Design review of a minibinder against biphenyl 2,3-dioxygenase

The starting design is an 80-residue minibinder that lays two helices against an acidic, loop-rich surface of biphenyl 2,3-dioxygenase from Chloroflexota.

Target sequence: MTEFVKVARVADIPPGERKFHDFDYETVMILNVDGEFYCIADLCSHDDGPLEDGPLDGYSIACPRHGACFDIRTGVVLALPATAPIPTYEIKVEDGDIYIENLDA

Starting binder: SYDERRRNRFERVLEKLKEDRKKRPGDPKIWLKLLEILLRIKNIINDPDVSEKEKEFFRELYEEFKKLAKEAKKDVEKAQ

Computed backbone of the complex, before any changes:
């Protein structure tokens, strides 16, 4: 059974913006793209470093170091040098609150 | 810098796992997470695009995680 945790209010993440949430062993990024919310690991699978402020173009987020790109909807690699997808996580919006999978459960 | 943030994130997770092992010795999630992290660090060390200076840092970090993983494995074996 998937447990969810509240991580933000919708108003806290305007369109085009992102917010980070730290679980015990992982950091995730929540992104608002035109009113739709996505949650991905804050991770470039090429070098295991954070994506943090990597540029977002549509649904493609770029690792700022070597230009690996990932689709934020699926985690699929869109550009080398990454060769493995990154995790994506379930996200729910309820009554103006954003919930994601609780990775600490 | 990016390299600094990556190093800091691994160090933070190492300290958290040390604390959690003390609180919950024998929790298999701790052991499994350590194995995952060892693989990730091994990939960094073997990456030709990572500088030798960065690889030296991660080789030392690998040894710290490996030591903790051995302790966590013993904890899991005792709990069974």
């Amino acid at each position: 059974m998937t447990e969810f945790v509240k991580v933000a209010r919708v108003a806290d993440i305007p369109p085009g913006e992102r917010k980070f949430h730290d679980f015990d062993y992982e950091t995730v990024m929540i992104l608002n793209v035109d009113g739709e919310f996505y949650c991905i690991a804050d991770l470039c699978s090429h070098d295991d470093g954070p994506l943090e402020d990597g540029p977002l173009d549509g649904y493609s987020i770029a690792c700022p170091r070597h230009g690996a790109c990932f689709d934020i909807r699926t985690g699929v690699v869109l550009a080398l040098p990454a060769t493995a997808p990154i995790p994506t996580y379930e996200i729910k919006v309820e009554d103006g609150d954003i919930y994601i999978e609780n990775l600490d459960a | 810098s990016y390299d600094e943030r990556r190093r800091n994130r691994f160090e933070r997770v190492l300290e958290k796992l040390k604390e959690d092992r003390k609180k919950r010795p024998g929790d298999p999630k701790i052991w499994l997470k350590l194995l995952e992290i060892l693989l990730r660090i091994k990939n960094i060390i073997n990456d030709p695009d990572v500088s030798e200076k960065e690889k030296e840092f991660f080789r030392e970090l690998y040894e710290e995680f490996k030591k903790l993983a051995k302790e966590a494995k013993k904890d899991v074996e005792k709990a069974q």

All structures and binding changes here are computed predictions, not experimental observations.

On the binder's first helix, Tyr2, Arg5, Arg6, Arg9 and Phe10 face the target's stretch from Asp42 to Glu52, with Tyr2 also reaching target Arg65. Binder Arg12 hydrogen-bonds to target Thr27, while Val13, Lys16, Leu17 and Asp20 gather around target Tyr25. From the second helix, Lys33 and Arg40 form salt bridges with target Glu26 and Asp48, respectively. Each round modifies the parent, meaning the best design so far.

Round 1. Flag on arginine 5 to lysine with leucine 17 to phenylalanine: predicted affinity loss. In the parent, Arg5 forms a salt bridge with target Glu52 and Leu17 rests against target Tyr25. The variant has no reliable pose, and the effects of the substitutions cannot be separated. Neither is kept.

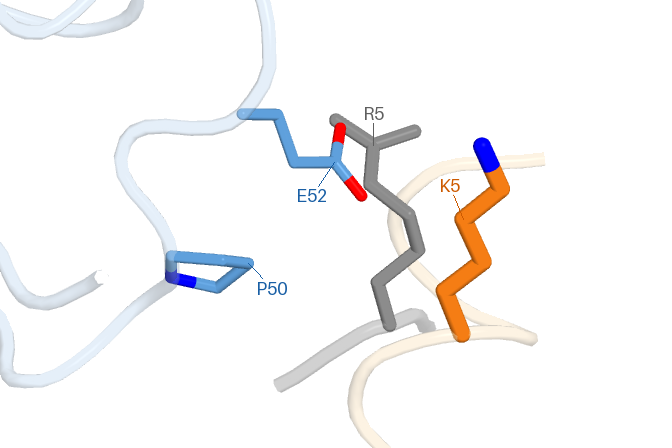
Arginine 5 to lysine, with the old side chain gray, the new one orange, and target Pro50 and Glu52 blue. Throughout, dashed lines are the polar contacts of just the one model drawn; the text goes by what most predictions agree on, which may be fewer bonds.

Round 2. The predicted effect of arginine 9 to valine is reduced target engagement relative to the parent. Arg9 binds target Asp42 through both charge and backbone, and lies against target Pro50. The variant's placement is uncertain, but a short, uncharged valine presumably cannot replace those polar interactions.

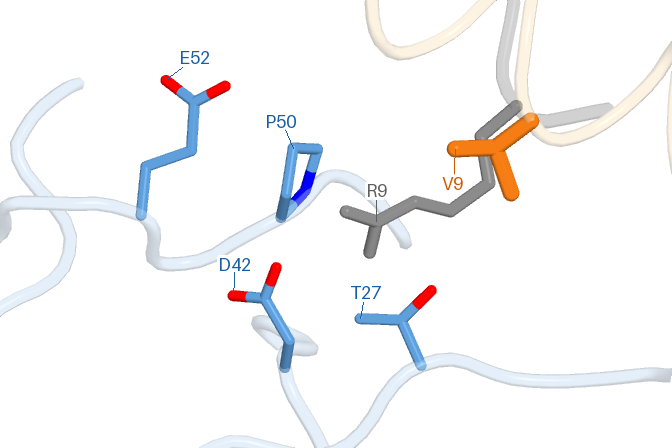
Arginine 9 to valine, with target Thr27, Asp42, Pro50 and Glu52.

Round 3. Changing leucine 17 to tryptophan renders the binder less potent in predicted binding. Leu17 sits against target Tyr25, where the much larger indole may be hard to accommodate. Without a dependable pose for the variant, crowding remains an inference.

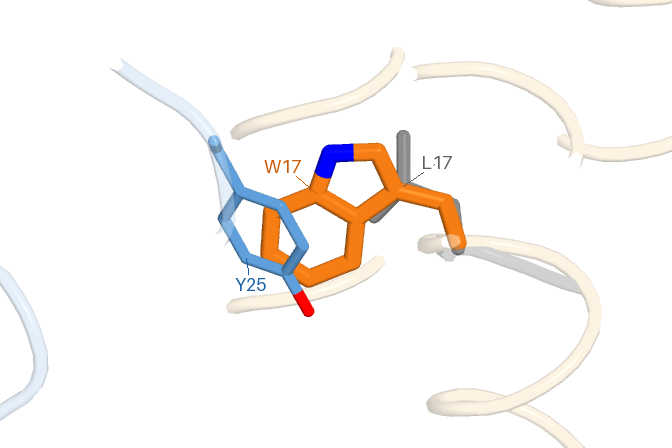
Leucine 17 to tryptophan beside target Tyr25, with the variant overlaid on the parent's pose.

Round 4. Arginine 5 to glutamine with arginine 9 to tyrosine is flagged for a predicted loss of affinity. The parent's arginines pair with target Glu52 and Asp42, and both replacements are neutral. Lost charge pairing is a plausible cause, although the variant is not placed reliably and neither substitution is isolated.

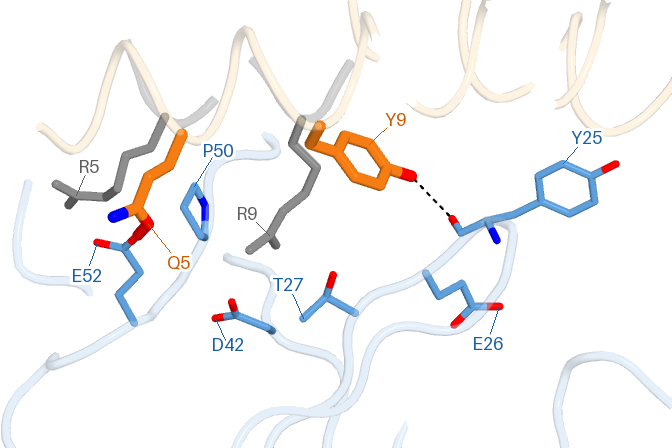
Arginine 5 to glutamine and arginine 9 to tyrosine, with target residues including Thr27, Asp42, Pro50 and Glu52.

Round 5. With glutamate 36 to arginine, modelled engagement falls below the parent's. Binder Glu36 lies near the like charge of target Glu26, so a reversal might be expected to help. The variant yields no trustworthy pose, and the contacts do not explain the loss.

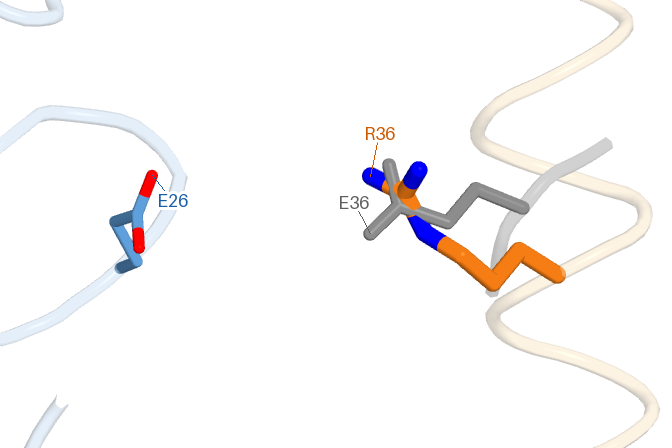
Glutamate 36 to arginine, with target Glu26.

Round 6. Changing lysine 33 to tyrosine weakens predicted binding. Lys33 lies along target Tyr25 and pairs its charge with target Glu26. Tyrosine could offer packing but no salt bridge, which may matter here, though how the variant sits is unresolved.

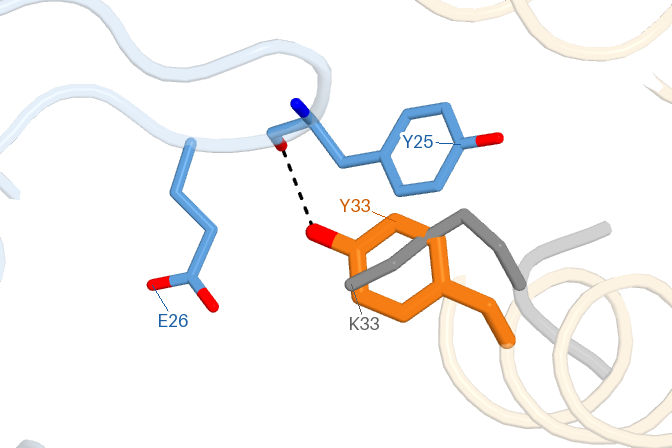
Lysine 33 to tyrosine, with target Tyr25 and Glu26.

Round 7. Flag on phenylalanine 10 to glutamate: computed affinity loss. Phe10 rests on target Asp48, so a carboxylate here would probably be repelled, although no firm pose confirms it. The starting design is still the parent.

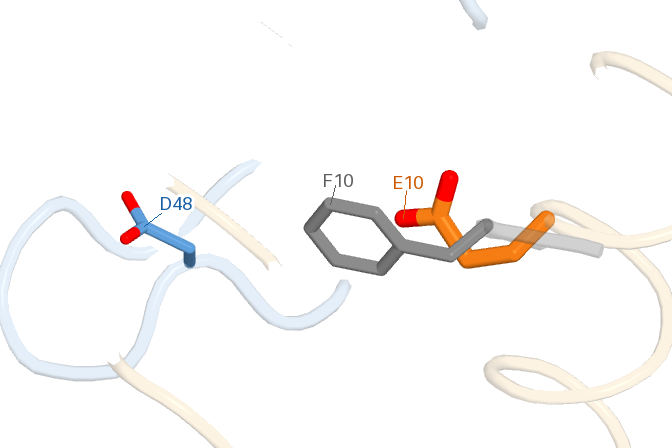
Phenylalanine 10 to glutamate, with target Asp48.

Round 8. The predicted effect of aspartate 20 to asparagine is greatly improved engagement. Asp20 hydrogen-bonds to target Tyr25 but sits close to the negative charge of target Asp24. The similarly sized, neutral Asn20 hydrogen-bonds to both, apparently turning a repulsion into an attraction. Elsewhere, binder Arg12 gains a hydrogen bond to the target's Phe23 backbone, and Arg9 leaves target Pro50. This variant becomes the parent.

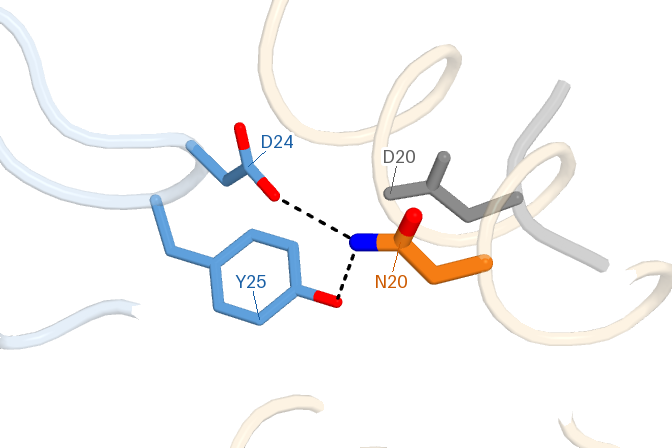
Aspartate 20 to asparagine, with target Asp24 and Tyr25.

Round 9. Leucine 17 to phenylalanine with glutamate 36 to proline makes for a weaker predicted binder. Phe17 still meets target Tyr25, Pro36 has no lasting target contact, and binder Lys33 loses its salt bridge to target Glu26. Proline may disturb the second helix, but either substitution could be responsible. Both are dropped.

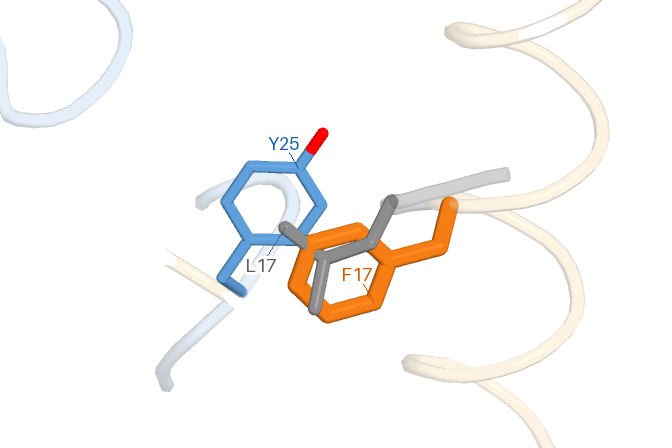
Leucine 17 to phenylalanine, with target Tyr25.

Round 10. Isoleucine 37 to phenylalanine is flagged for a large predicted affinity gain. Ile37 makes no consistent target contact, and Phe37 only grazes target Tyr25. Binder Tyr2 meanwhile trades its contacts with target Asp47 and its packing against Gly49 for packing against Pro64. The ring may help seat the helices, but these contacts hardly explain so large a gain. Phe37 joins Asn20 in the parent.

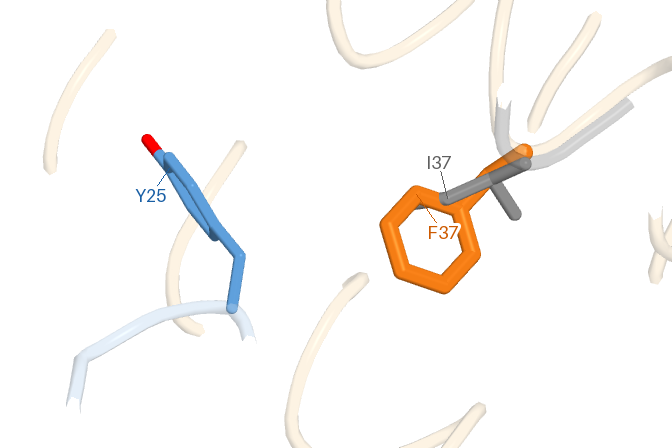
Isoleucine 37 to phenylalanine, with target Tyr25.

Round 11. The modelled effect of arginine 6 to asparagine is sharply reduced engagement. Arg6 hydrogen-bonds to the target's Asp47 backbone and lies across Asp48 and Gly49, whereas Asn6 merely brushes target Gly49 and Pro50. Binder Phe10 loses its packing and Arg40 its salt bridge at target Asp48, suggesting that the long, positive Arg6 steadies the binder on this loop.

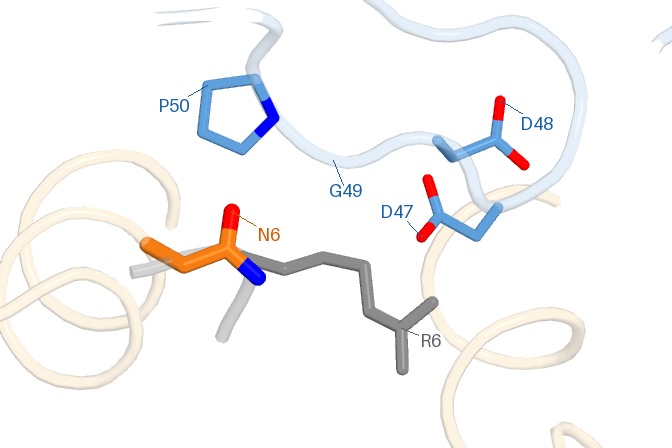
Arginine 6 to asparagine, with target Asp47, Asp48, Gly49 and Pro50.

Round 12. Changing lysine 16 to valine lowers predicted binding potency. Valine preserves the packing against target Asp24 and Tyr25 but gives up the salt bridge to Asp24, the likely cost. A new salt bridge from binder Asp3 to target Arg65 does not appear to compensate.

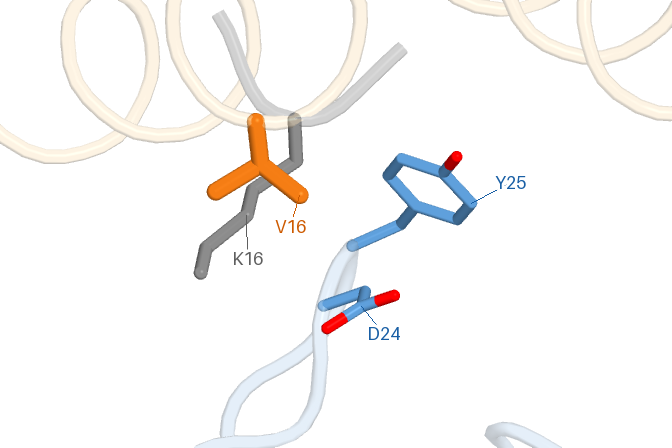
Lysine 16 to valine, with target Asp24 and Tyr25.

Round 13. Flag on arginine 12 to proline with phenylalanine 37 to methionine: large predicted affinity loss. Arg12's hydrogen bonds to the target backbone at Phe23 and Asp24 disappear, as does Phe37's light touch on target Tyr25, and neither replacement holds a contact. Binder Arg6 also loses its bond to target Asp47. Proline may distort the first helix, but its share of the loss is unknown.

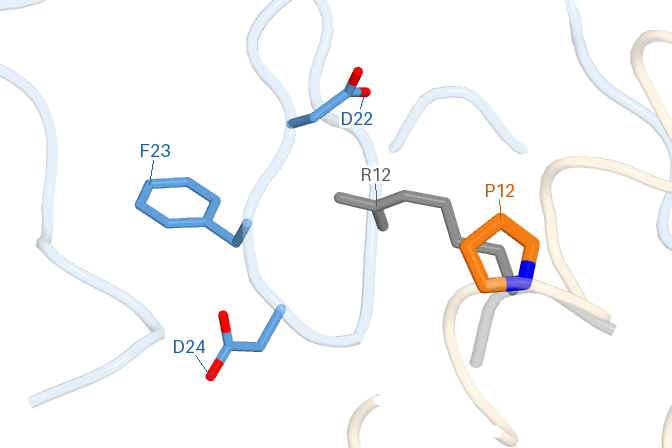
Arginine 12 to proline, with target Asp22, Phe23 and Asp24.

Round 14. With asparagine 20 to phenylalanine and lysine 33 to tryptophan, computed engagement drops far below the parent's. Phenylalanine cannot reproduce Asn20's hydrogen bonds to target Asp24 and Tyr25, and tryptophan adds bulk where Lys33 meets that tyrosine. Either could matter, and the variant cannot be placed with confidence.

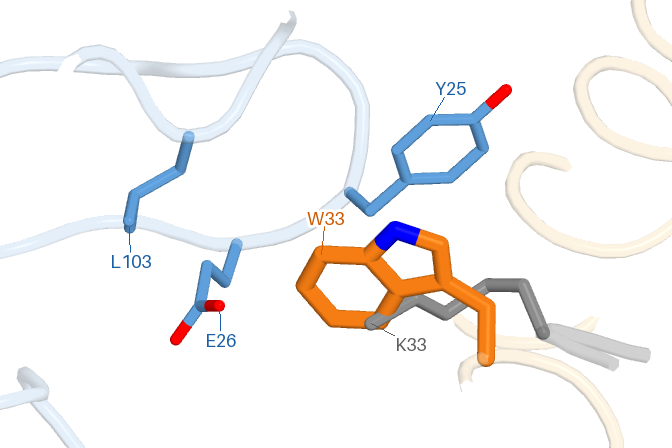
Lysine 33 to tryptophan, with target Tyr25, Glu26 and Leu103.

Round 15. Changing phenylalanine 10 to valine leaves predicted binding about as strong as before. The contact with target Asp48 goes, while binder Tyr2 returns from target Pro64 to Asp47 and Gly49. The ring seems dispensable, which points to charge as the trouble with glutamate in round 7. The parent keeps Phe10.

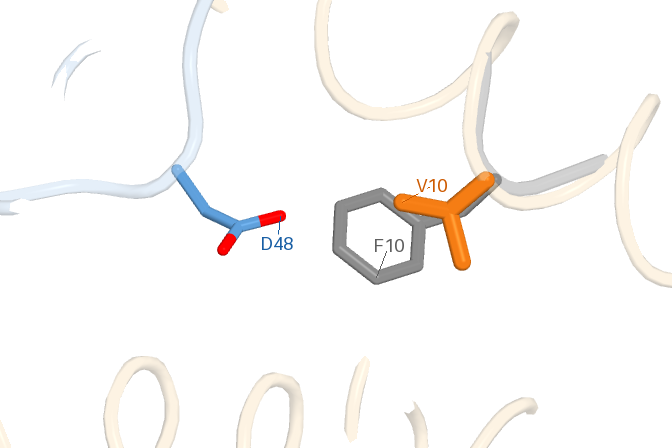
Phenylalanine 10 to valine, with target Asp48.

Round 16. Binder aspartate 49 to alanine is flagged as making little difference to predicted affinity. Neither side chain at this loop position engages the target consistently. Binder Tyr2 again shifts from target Pro64 toward Asp47 and Gly49, with no evident benefit. Asp49 stays.

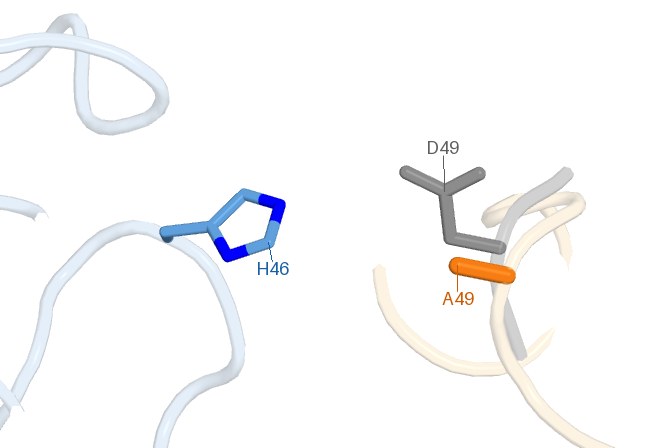
Binder aspartate 49 to alanine, with target His46.

Round 17. The predicted effect of arginine 5 to lysine with binder aspartate 47 to asparagine is improved engagement. Lys5 preserves the salt bridge to target Glu52. Binder Asp47 only skims target His46, whereas Asn47 hydrogen-bonds to its backbone, and binder Asp49 now bonds to and rests against that histidine. Arg6 gains a salt bridge to the target's own Asp47, while binder Lys29 loses its bond to the target's Ala105 backbone. The contacts suggest a better-seated binder loop, but neither substitution can take sole credit. Both carry forward.

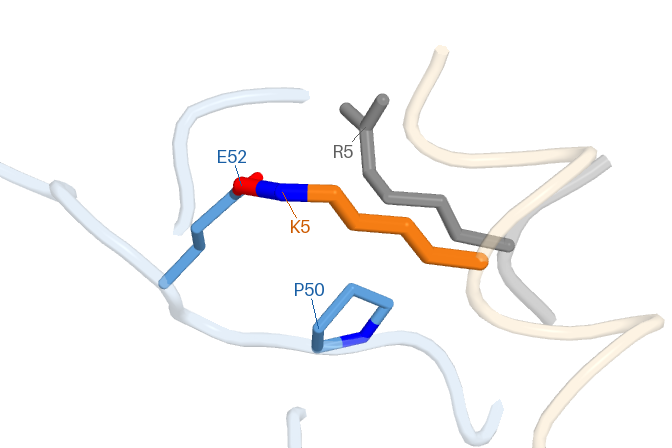
Arginine 5 to lysine, with target Pro50 and Glu52.

Round 18. Changing arginine 6 to aspartate renders the binder far less potent in predicted binding. Arg6's hold on target Asp47, Asp48 and Gly49 gives way to packing against Pro50 alone, and binder Phe10 leaves target Asp48. As with asparagine, lost reach and positive charge probably matter, here with repulsion from the acidic loop added.

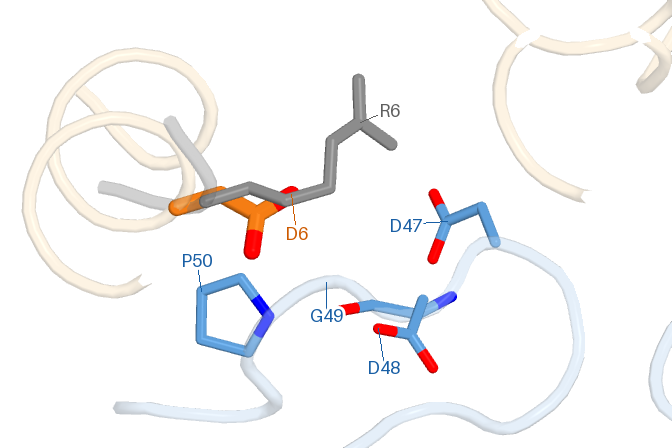
Arginine 6 to aspartate, with target Asp47, Asp48, Gly49 and Pro50.

Round 19. Flag on valine 13 to glutamate: large predicted affinity loss. Val13 nestles against target Tyr25, whereas Glu13 brings a negative charge near target Asp22. Binder Arg12 gives up the target's Phe23 backbone and picks up Asp22 and Thr27. Exchanging nonpolar packing for repulsion is the likely cause, and the parent stands.

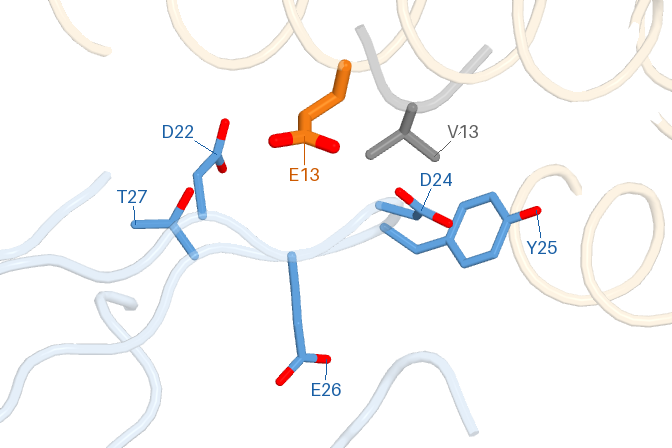
Valine 13 to glutamate, with target residues including Asp22, Asp24 and Tyr25.

The best design overall comes from round 17 and is predicted to bind far better than the start, with a confidently modelled interface. It carries arginine 5 to lysine, aspartate 20 to asparagine, isoleucine 37 to phenylalanine and aspartate 47 to asparagine.

Final binder: SYDEKRRNRFERVLEKLKENRKKRPGDPKIWLKLLEFLLRIKNIINNPDVSEKEKEFFRELYEEFKKLAKEAKKDVEKAQ

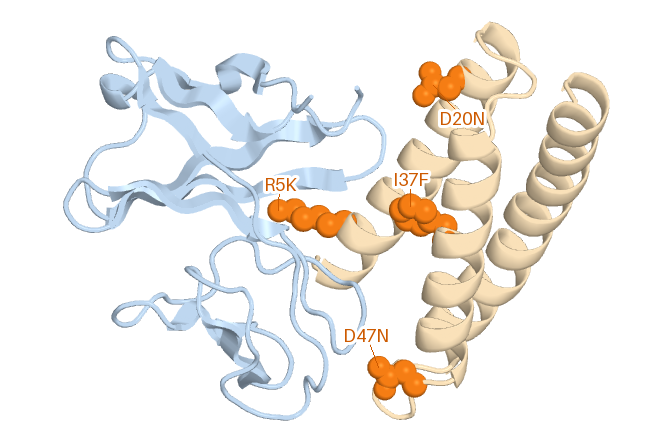
The whole final complex, with the target pale blue, the binder pale orange and the side chains that differ from the start as orange spheres.

The predictions favor long, positive side chains facing the target's acidic loops. Binder Arg6, across target Asp47 to Gly49, is the clearest case, followed by Arg9 at target Asp42 and Lys16 at target Asp24. Either lysine or arginine at position 5 pairs with target Glu52. Binder Arg12 and Arg40 also make polar contacts, though neither is tested alone. Placement matters, since arginine at position 36 is disfavored.

Around target Tyr25, the predictions favor modestly sized nonpolar residues at binder positions 13 and 17, lysine at 33 and phenylalanine at 37. A neutral, hydrogen-bonding amide suits position 20 beside target Asp24, and probably position 47 beside target His46, although that evidence comes from a paired substitution. Binder position 10 tolerates valine. The predictions argue against acidic side chains at binder positions 6, 10, 13 and 20, aromatic rings at 17 and 33 and, less certainly, proline within either contacting helix.